Designing a minibinder for a Pseudanabaena opioid growth factor receptor-related protein

The surface that this binder covers is a patchwork of loops and helices, where methionine, leucine and phenylalanine side chains lie among histidines and charged residues. It belongs to the target, an opioid growth factor receptor-related protein from Pseudanabaena.

The target sequence, possibly a single domain of the protein: MNALLSFYRGESANPEGRKLEDIWIWQRDRLENVHNYIQWLFPLPEPSKFSANAPILDESVIAAFLADKELRKNLYRSFKLLLDFYGLQCVTSQELGVQITKAANFDSRRQYWLRPMNHNHLRITRILRSLSLLGLKAYAKAFLACLQELYRENPKAIDPKTMEFWTKAV

The starting binder, 72 residues with three helices: MIKNISEKKLNELVLEWSTDLLKFFYEAFKGIADDQDFEAFLRVIRYGIKRGYTLEEVKELFKAIIKLKYKK

Computed backbone of the complex, before any changes:
Amino acid sequence: MNALLSFYRGESANPEGRKLEDIWIWQRDRLENVHNYIQWLFPLPEPSKFSANAPILDESVIAAFLADKELRKNLYRSFKLLLDFYGLQCVTSQELGVQITKAANFDSRRQYWLRPMNHNHLRITRILRSLSLLGLKAYAKAFLACLQELYRENPKAIDPKTMEFWTKAV
Amino acid sequence: MIKNISEKKLNELVLEWSTDLLKFFYEAFKGIADDQDFEAFLRVIRYGIKRGYTLEEVKELFKAIIKLKYKK
């Protein structure tokens, strides 16, 4: 069994001894301060230079996510966790489809990420790209649209170069 | 460390340089980088500013660090 698939099915822990469901109940401060979980929640095909144990997303794992809606549900649950950390929420309607909007905690959570030269901007790039590869591209597009609106509202909080890379990730 | 710079002034310089620094950073990682890579870059930026480095000297310092760390 591929280690990333076993992890995302909730069957095994990652090398740090963390199971997927354990990360889903982490609070804000742990999500912010721990750095070696995000690569397991939102894997990418490219190796990480500073994270030796980061999983590598290969074509067989991508195919599994595209074929298995339980894997995509788990990916969505991971996405929902990070949206809550950013003070955002996912709303679905028949008329507009998937949208990402400000949640009730947005004013409290924005201080941790909605400011320039912030490491969360790199995590967001990873989230956007991983969602796009693993069968949740509609959610990546909705998140990008929300980020574009936040950029318009807060042009000093997000560098135009950052917006460029977020756009390319989808 | 030969300079005492306030956190306010340091943050102002980082913001003044931010677009150029981000362009440089993403080019150095060919568009794919991790949050830990970025935290390492921020440490180099802060070190350089405290030492009176120019923007270009910070870029050169980071290139040298990358070359030593990733050459193997």

All structures and outcomes here are computed predictions, and none is measured in an experiment. Each design is made from, and compared with, the parent sequence, meaning the best binder so far. Changes are always in the binder.

Binder D35, in helix 2, forms a salt bridge with target R123, hydrogen bonds to target H35 and touches target H119. Binder K69, in helix 3, rests on target F50. What do D35E and K69A do together?

Result: The modelled interface deteriorates. Both new residues keep those partners and E35 adds target I38, but binder D34 and L42 lose some packing. Neither change can be blamed alone.

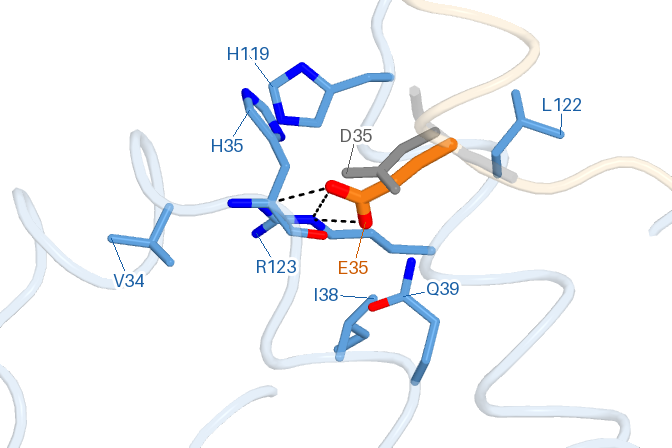
D35E near target H35, H119 and R123, with the old side chain gray, the new one orange and target residues blue. The close-ups each come from a single predicted structure, whose polar contacts are dashed; a bond that most other predictions lack is treated as absent in the text.

In helix 1, binder T19 hydrogen bonds to target D159 through both backbone and side chain. What follows when T19S removes its methyl group?

Result: The modelled interface stays about the same, and the parent sequence is kept. S19 only grazes target D159, while binder Y26 gains a hydrogen bond to target T162, which may offset the loss.

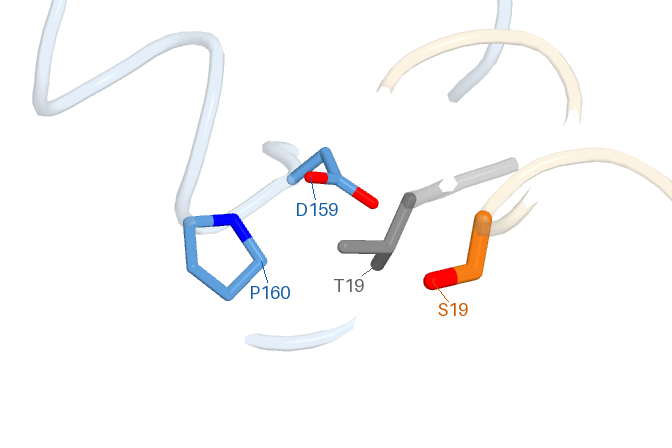
T19S beside target D159 and P160.

Binder D34, in the loop after helix 1, hydrogen bonds to target Q39 and S48 and forms a salt bridge with target R126. How does D34W fare?

Result: The modelled interface deteriorates sharply, and the binder has no reliable placement. Tryptophan cannot supply the negative charge and is probably too bulky for this polar site.

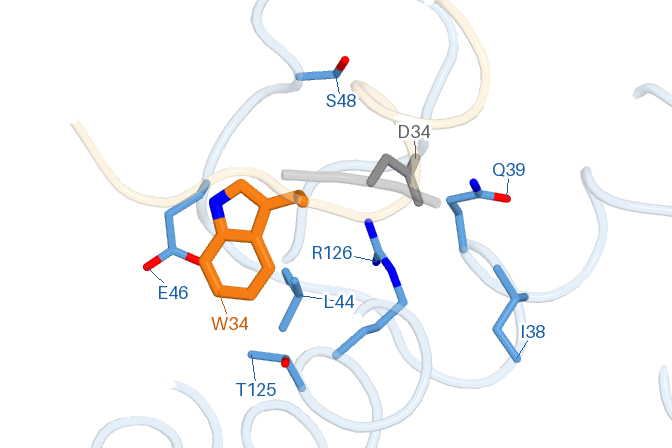
D34W among target Q39, S48 and R126.

Binder Y26, in helix 1, lies against target L122 and F165, while binder Q36, in helix 2, touches target H35. What happens with Y26N and Q36L?

Result: This design's modelled interface deteriorates greatly, leaving its position uncertain. Losing the aromatic ring, losing the polar amide at position 36, or both could be responsible.

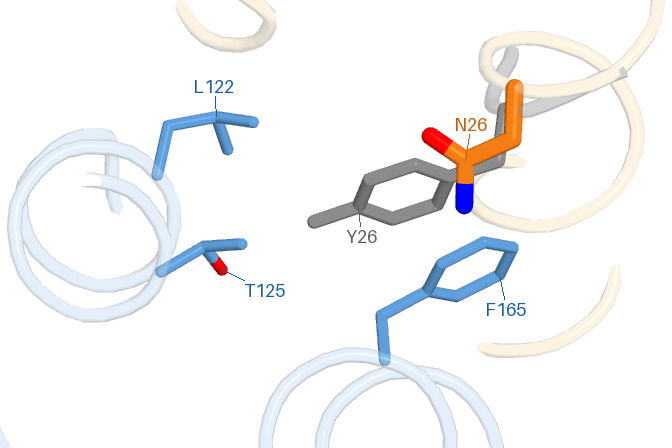
Y26N, overlaid on the parent's pose, with target L122 and F165.

Suppose Y26R, Q36K and K69R put positive side chains at the positions touching target L122 and F165, H35, and F50, respectively. How does the model respond?

Result: The modelled interface deteriorates severely, with no dependable arrangement of the two chains. Added positive charge may suit a surface rich in lysine and arginine poorly, though the three effects cannot be separated.

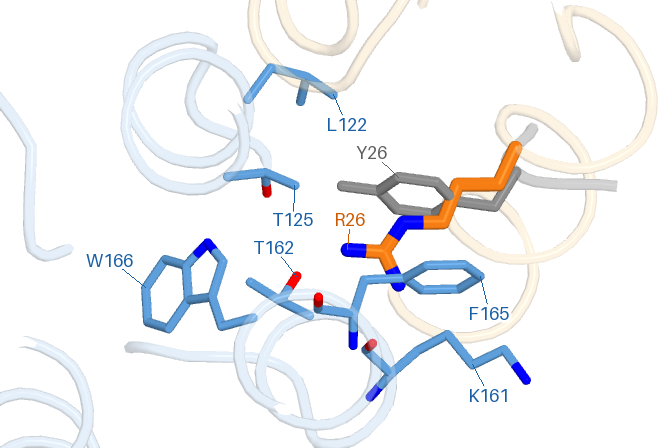
Y26R, overlaid on the parent's pose, with target L122, K161 and F165.

Along binder helix 1, L22 touches target M117, D159 and K161, Y26 touches target L122 and F165, and F29 touches target K49. What comes of L22Q, Y26T and F29Q?

Result: A large deterioration of the modelled interface follows, and the binder's placement is unclear. Making all three side chains small or polar probably removes much of this helix's hydrophobic contact.

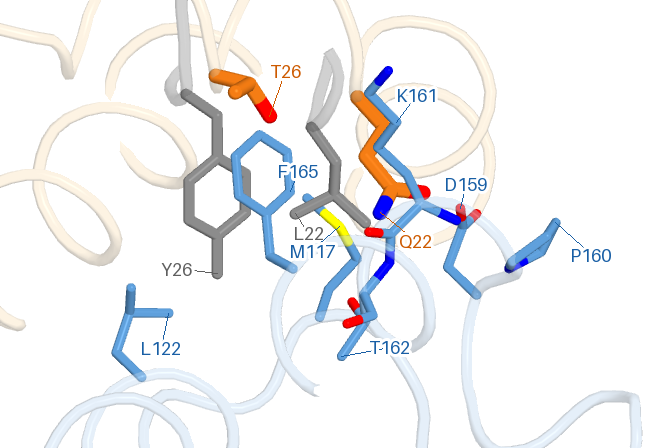
L22Q and Y26T, overlaid on the parent's pose, with target M117, L122 and F165.

Binder A28, in helix 1, only brushes target K49, while binder Q36 and K69 meet target H35 and F50. Where do A28R, Q36L and K69H lead?

Result: The modelled interface deteriorates steeply, and no trustworthy complex emerges. Both designs containing Q36L fare badly, but it has companions each time, so its role remains open.

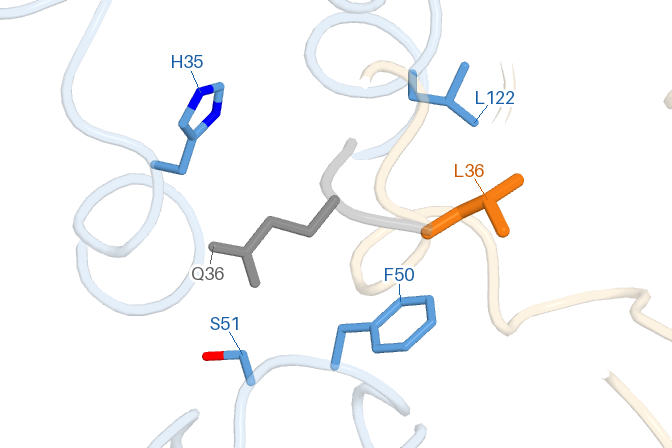
Q36L, overlaid on the parent's pose, with target H35, F50 and S51.

Y26L replaces the binder ring lying on target L122 and F165 with a smaller, branched hydrophobic side chain. What is the effect of this single change?

Result: The modelled interface deteriorates. L26 still meets target F165 but no longer L122, suggesting that this position needs the ring's reach as well as hydrophobic character.

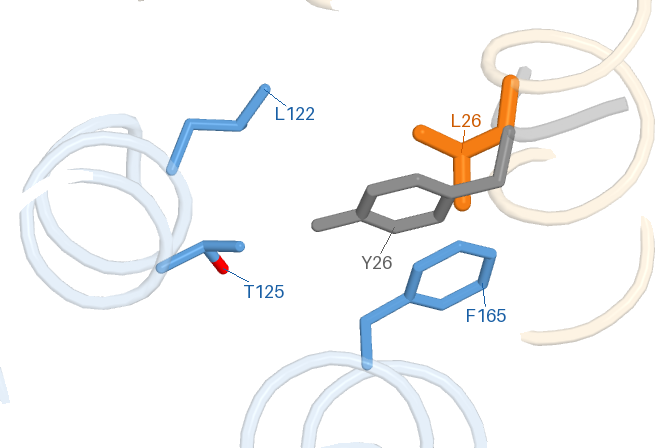
Y26L beside target L122, T125 and F165.

D35S removes the binder charge paired with target R123, and L42F enlarges a helix 2 residue touching target M117. How does the pair perform?

Result: Here the modelled interface deteriorates greatly, and the model cannot place the binder with confidence. A lost salt bridge and crowding by phenylalanine are both plausible causes.

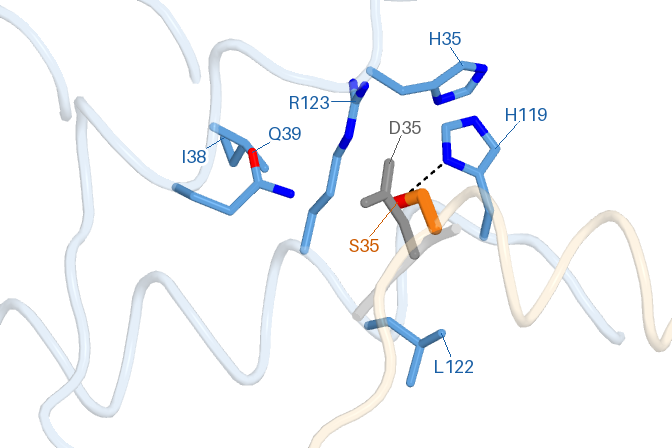
D35S near target H35, H119 and R123.

Binder Y70, in helix 3, lies against K49 and F50 in a target loop. What does Y70S do?

Result: With this one change the modelled interface deteriorates sharply, and the binding position becomes doubtful. Serine keeps a hydroxyl, so the missing ring is the likely cause: it offers a broad face to phenylalanine and to lysine's carbon chain.

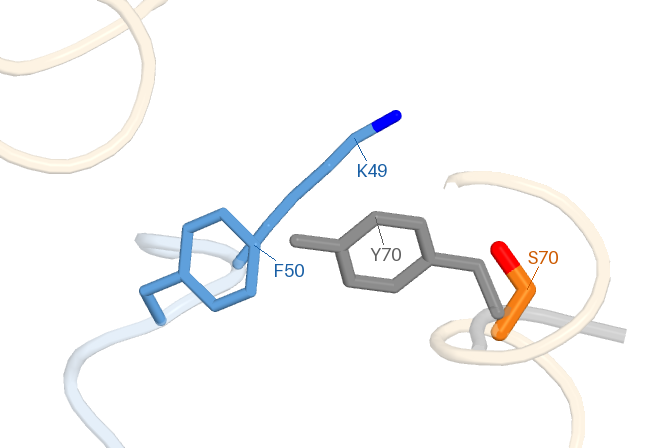
Y70S, overlaid on the parent's pose, with target K49 and F50.

Binder G31, in the loop after helix 1, makes only glancing contact with target F165. What happens with G31P?

Result: The modelled interface improves, and this design becomes the parent sequence. P31 touches target E46, binder A28 gains a backbone hydrogen bond to target K49, and binder I32 reaches target L44. Proline restricts the backbone far more than glycine and may hold the loop in a suitable shape.

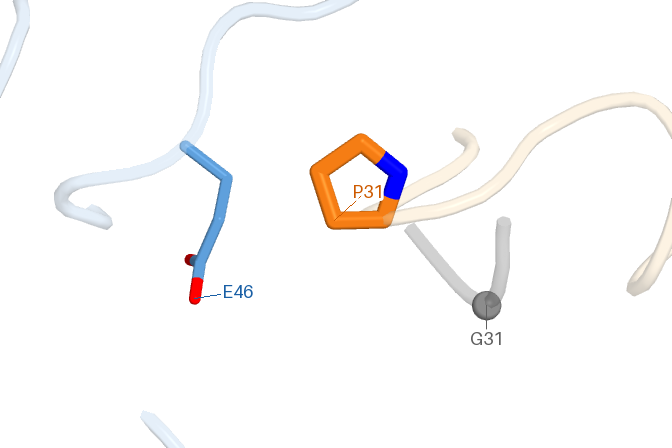
G31P beside target E46, with the earlier binder overlaid on the new pose.

Binder F25, in helix 1, rests on target L122. In helix 2, Q36 touches target H35 and D37 skims target S48 and F50. What do F25H, Q36D and D37E bring?

Result: The modelled interface deteriorates severely, with no convincing placement. Histidine may be too polar a partner for leucine, or another acid may overload an already acidic stretch of the binder.

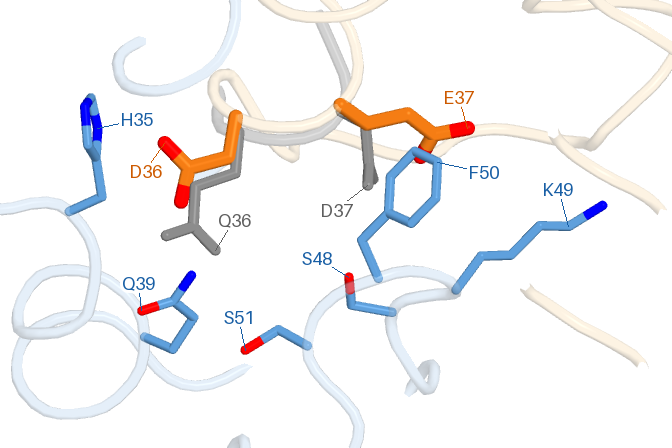
Q36D and D37E, overlaid on the parent's pose, with target H35, S48 and F50.

Binder V14, in helix 1, touches target M117, binder D35 pairs with target R123, and binder Q36 meets target H35. How do V14I, D35E and Q36N work out?

Result: The modelled interface improves, and all three changes join the parent sequence. I14 stays on target M117, and E35 keeps the salt bridge while its hydrogen bond moves from target H35 to H119. N36 touches target F50 and hydrogen bonds to target S51 and the H35 backbone. Binder Y26 also bonds to target T162. These gains may outweigh two lost hydrogen bonds to target D159. D35E also appears in a losing design, so no credit can go to it alone.

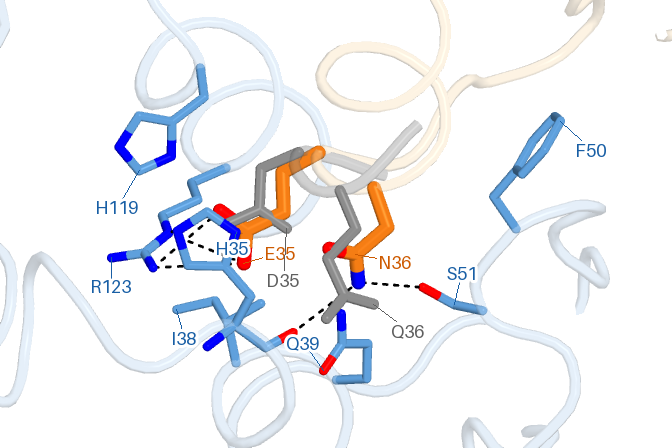
D35E and Q36N among target H35, S51, H119 and R123.

In this parent sequence, binder P31 scarcely contacts target E46 and F165. What happens when P31G restores glycine?

Result: The modelled interface deteriorates, so proline stays. G31 just brushes target F165, and binder Y26 loses target K161 and T162. This fits the idea that proline acts through loop shape more than direct contact.

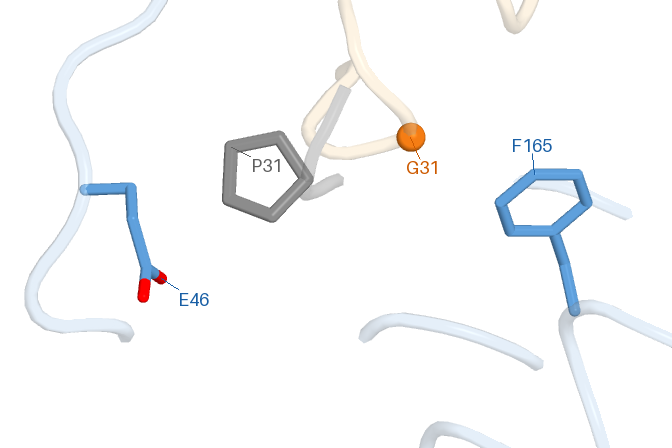
P31G near target E46 and F165.

Binder L13, in helix 1, has no consistent target contact, while binder E39, in helix 2, touches target H35. What is the effect of L13I with E39L?

Result: The modelled interface improves, and both changes are carried forward. L39 lies against target H35 and H119, and binder E35 regains its hydrogen bond to target H35. Leucine may suit the histidine ring faces, although I13, still without a steady partner, could contribute indirectly.

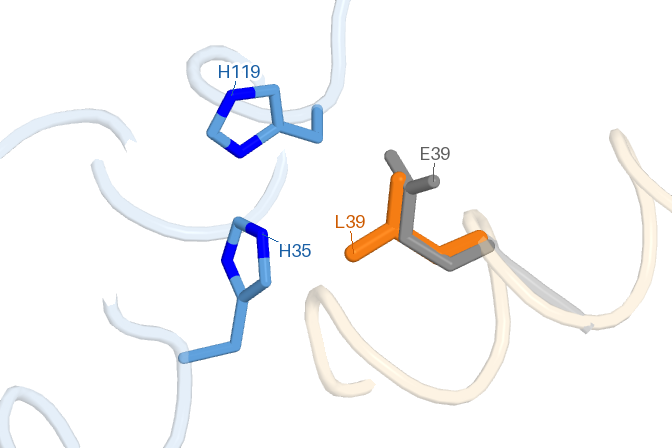
E39L beside target H35 and H119.

Binder I14 and F25 sit on target M117 and L122. What follows when I14T and F25Y introduce a hydroxyl at each position?

Result: The modelled interface deteriorates greatly, and the parent sequence stands. Both residues keep their partners, while binder Y26 loses target K161 and T162 and a few contacts form elsewhere. The contacts do not explain so large a decline, though burying hydroxyls against hydrophobic residues may be costly.

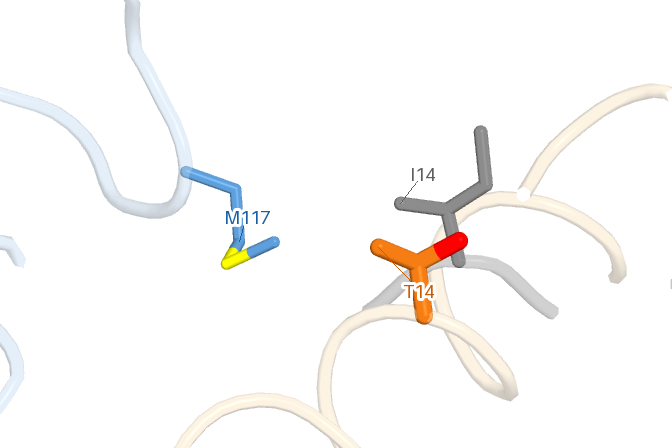
I14T beside target M117.

The best design overall carries L13I, V14I, G31P, D35E, Q36N and E39L. Its modelled interface is confidently predicted and greatly improved over the start.

Its sequence: MIKNISEKKLNEIILEWSTDLLKFFYEAFKPIADENDFLAFLRVIRYGIKRGYTLEEVKELFKAIIKLKYKK

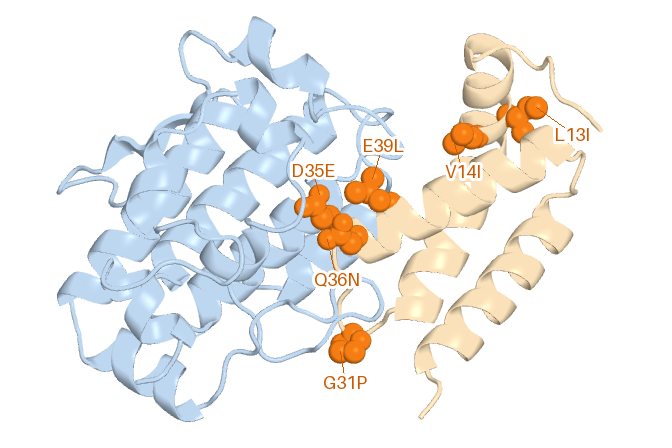
The final complex, with the target pale blue, the binder pale orange and side chains that differ from the start as orange spheres.

The predictions favor a hydrophobic binder face, with I14, L21, L22 and F38 around target M117, and F25 and F38 on target L122. They favor aromatic rings at binder 26, against target F165, and at binder 70, against the target's K49 loop. Proline is preferred to glycine at binder 31.

They also favor acids at binder 34 and 35, paired with target R126 and R123. Asparagine at binder 36 for hydrogen bonding and leucine at binder 39 against the target histidines belong to the best combination, though neither is tested alone. The clearest things to avoid are tryptophan at binder 34 and smaller replacements for the tyrosines at binder 26 and 70. Combined changes also argue against making the hydrophobic face polar or adding positive charge at the interface.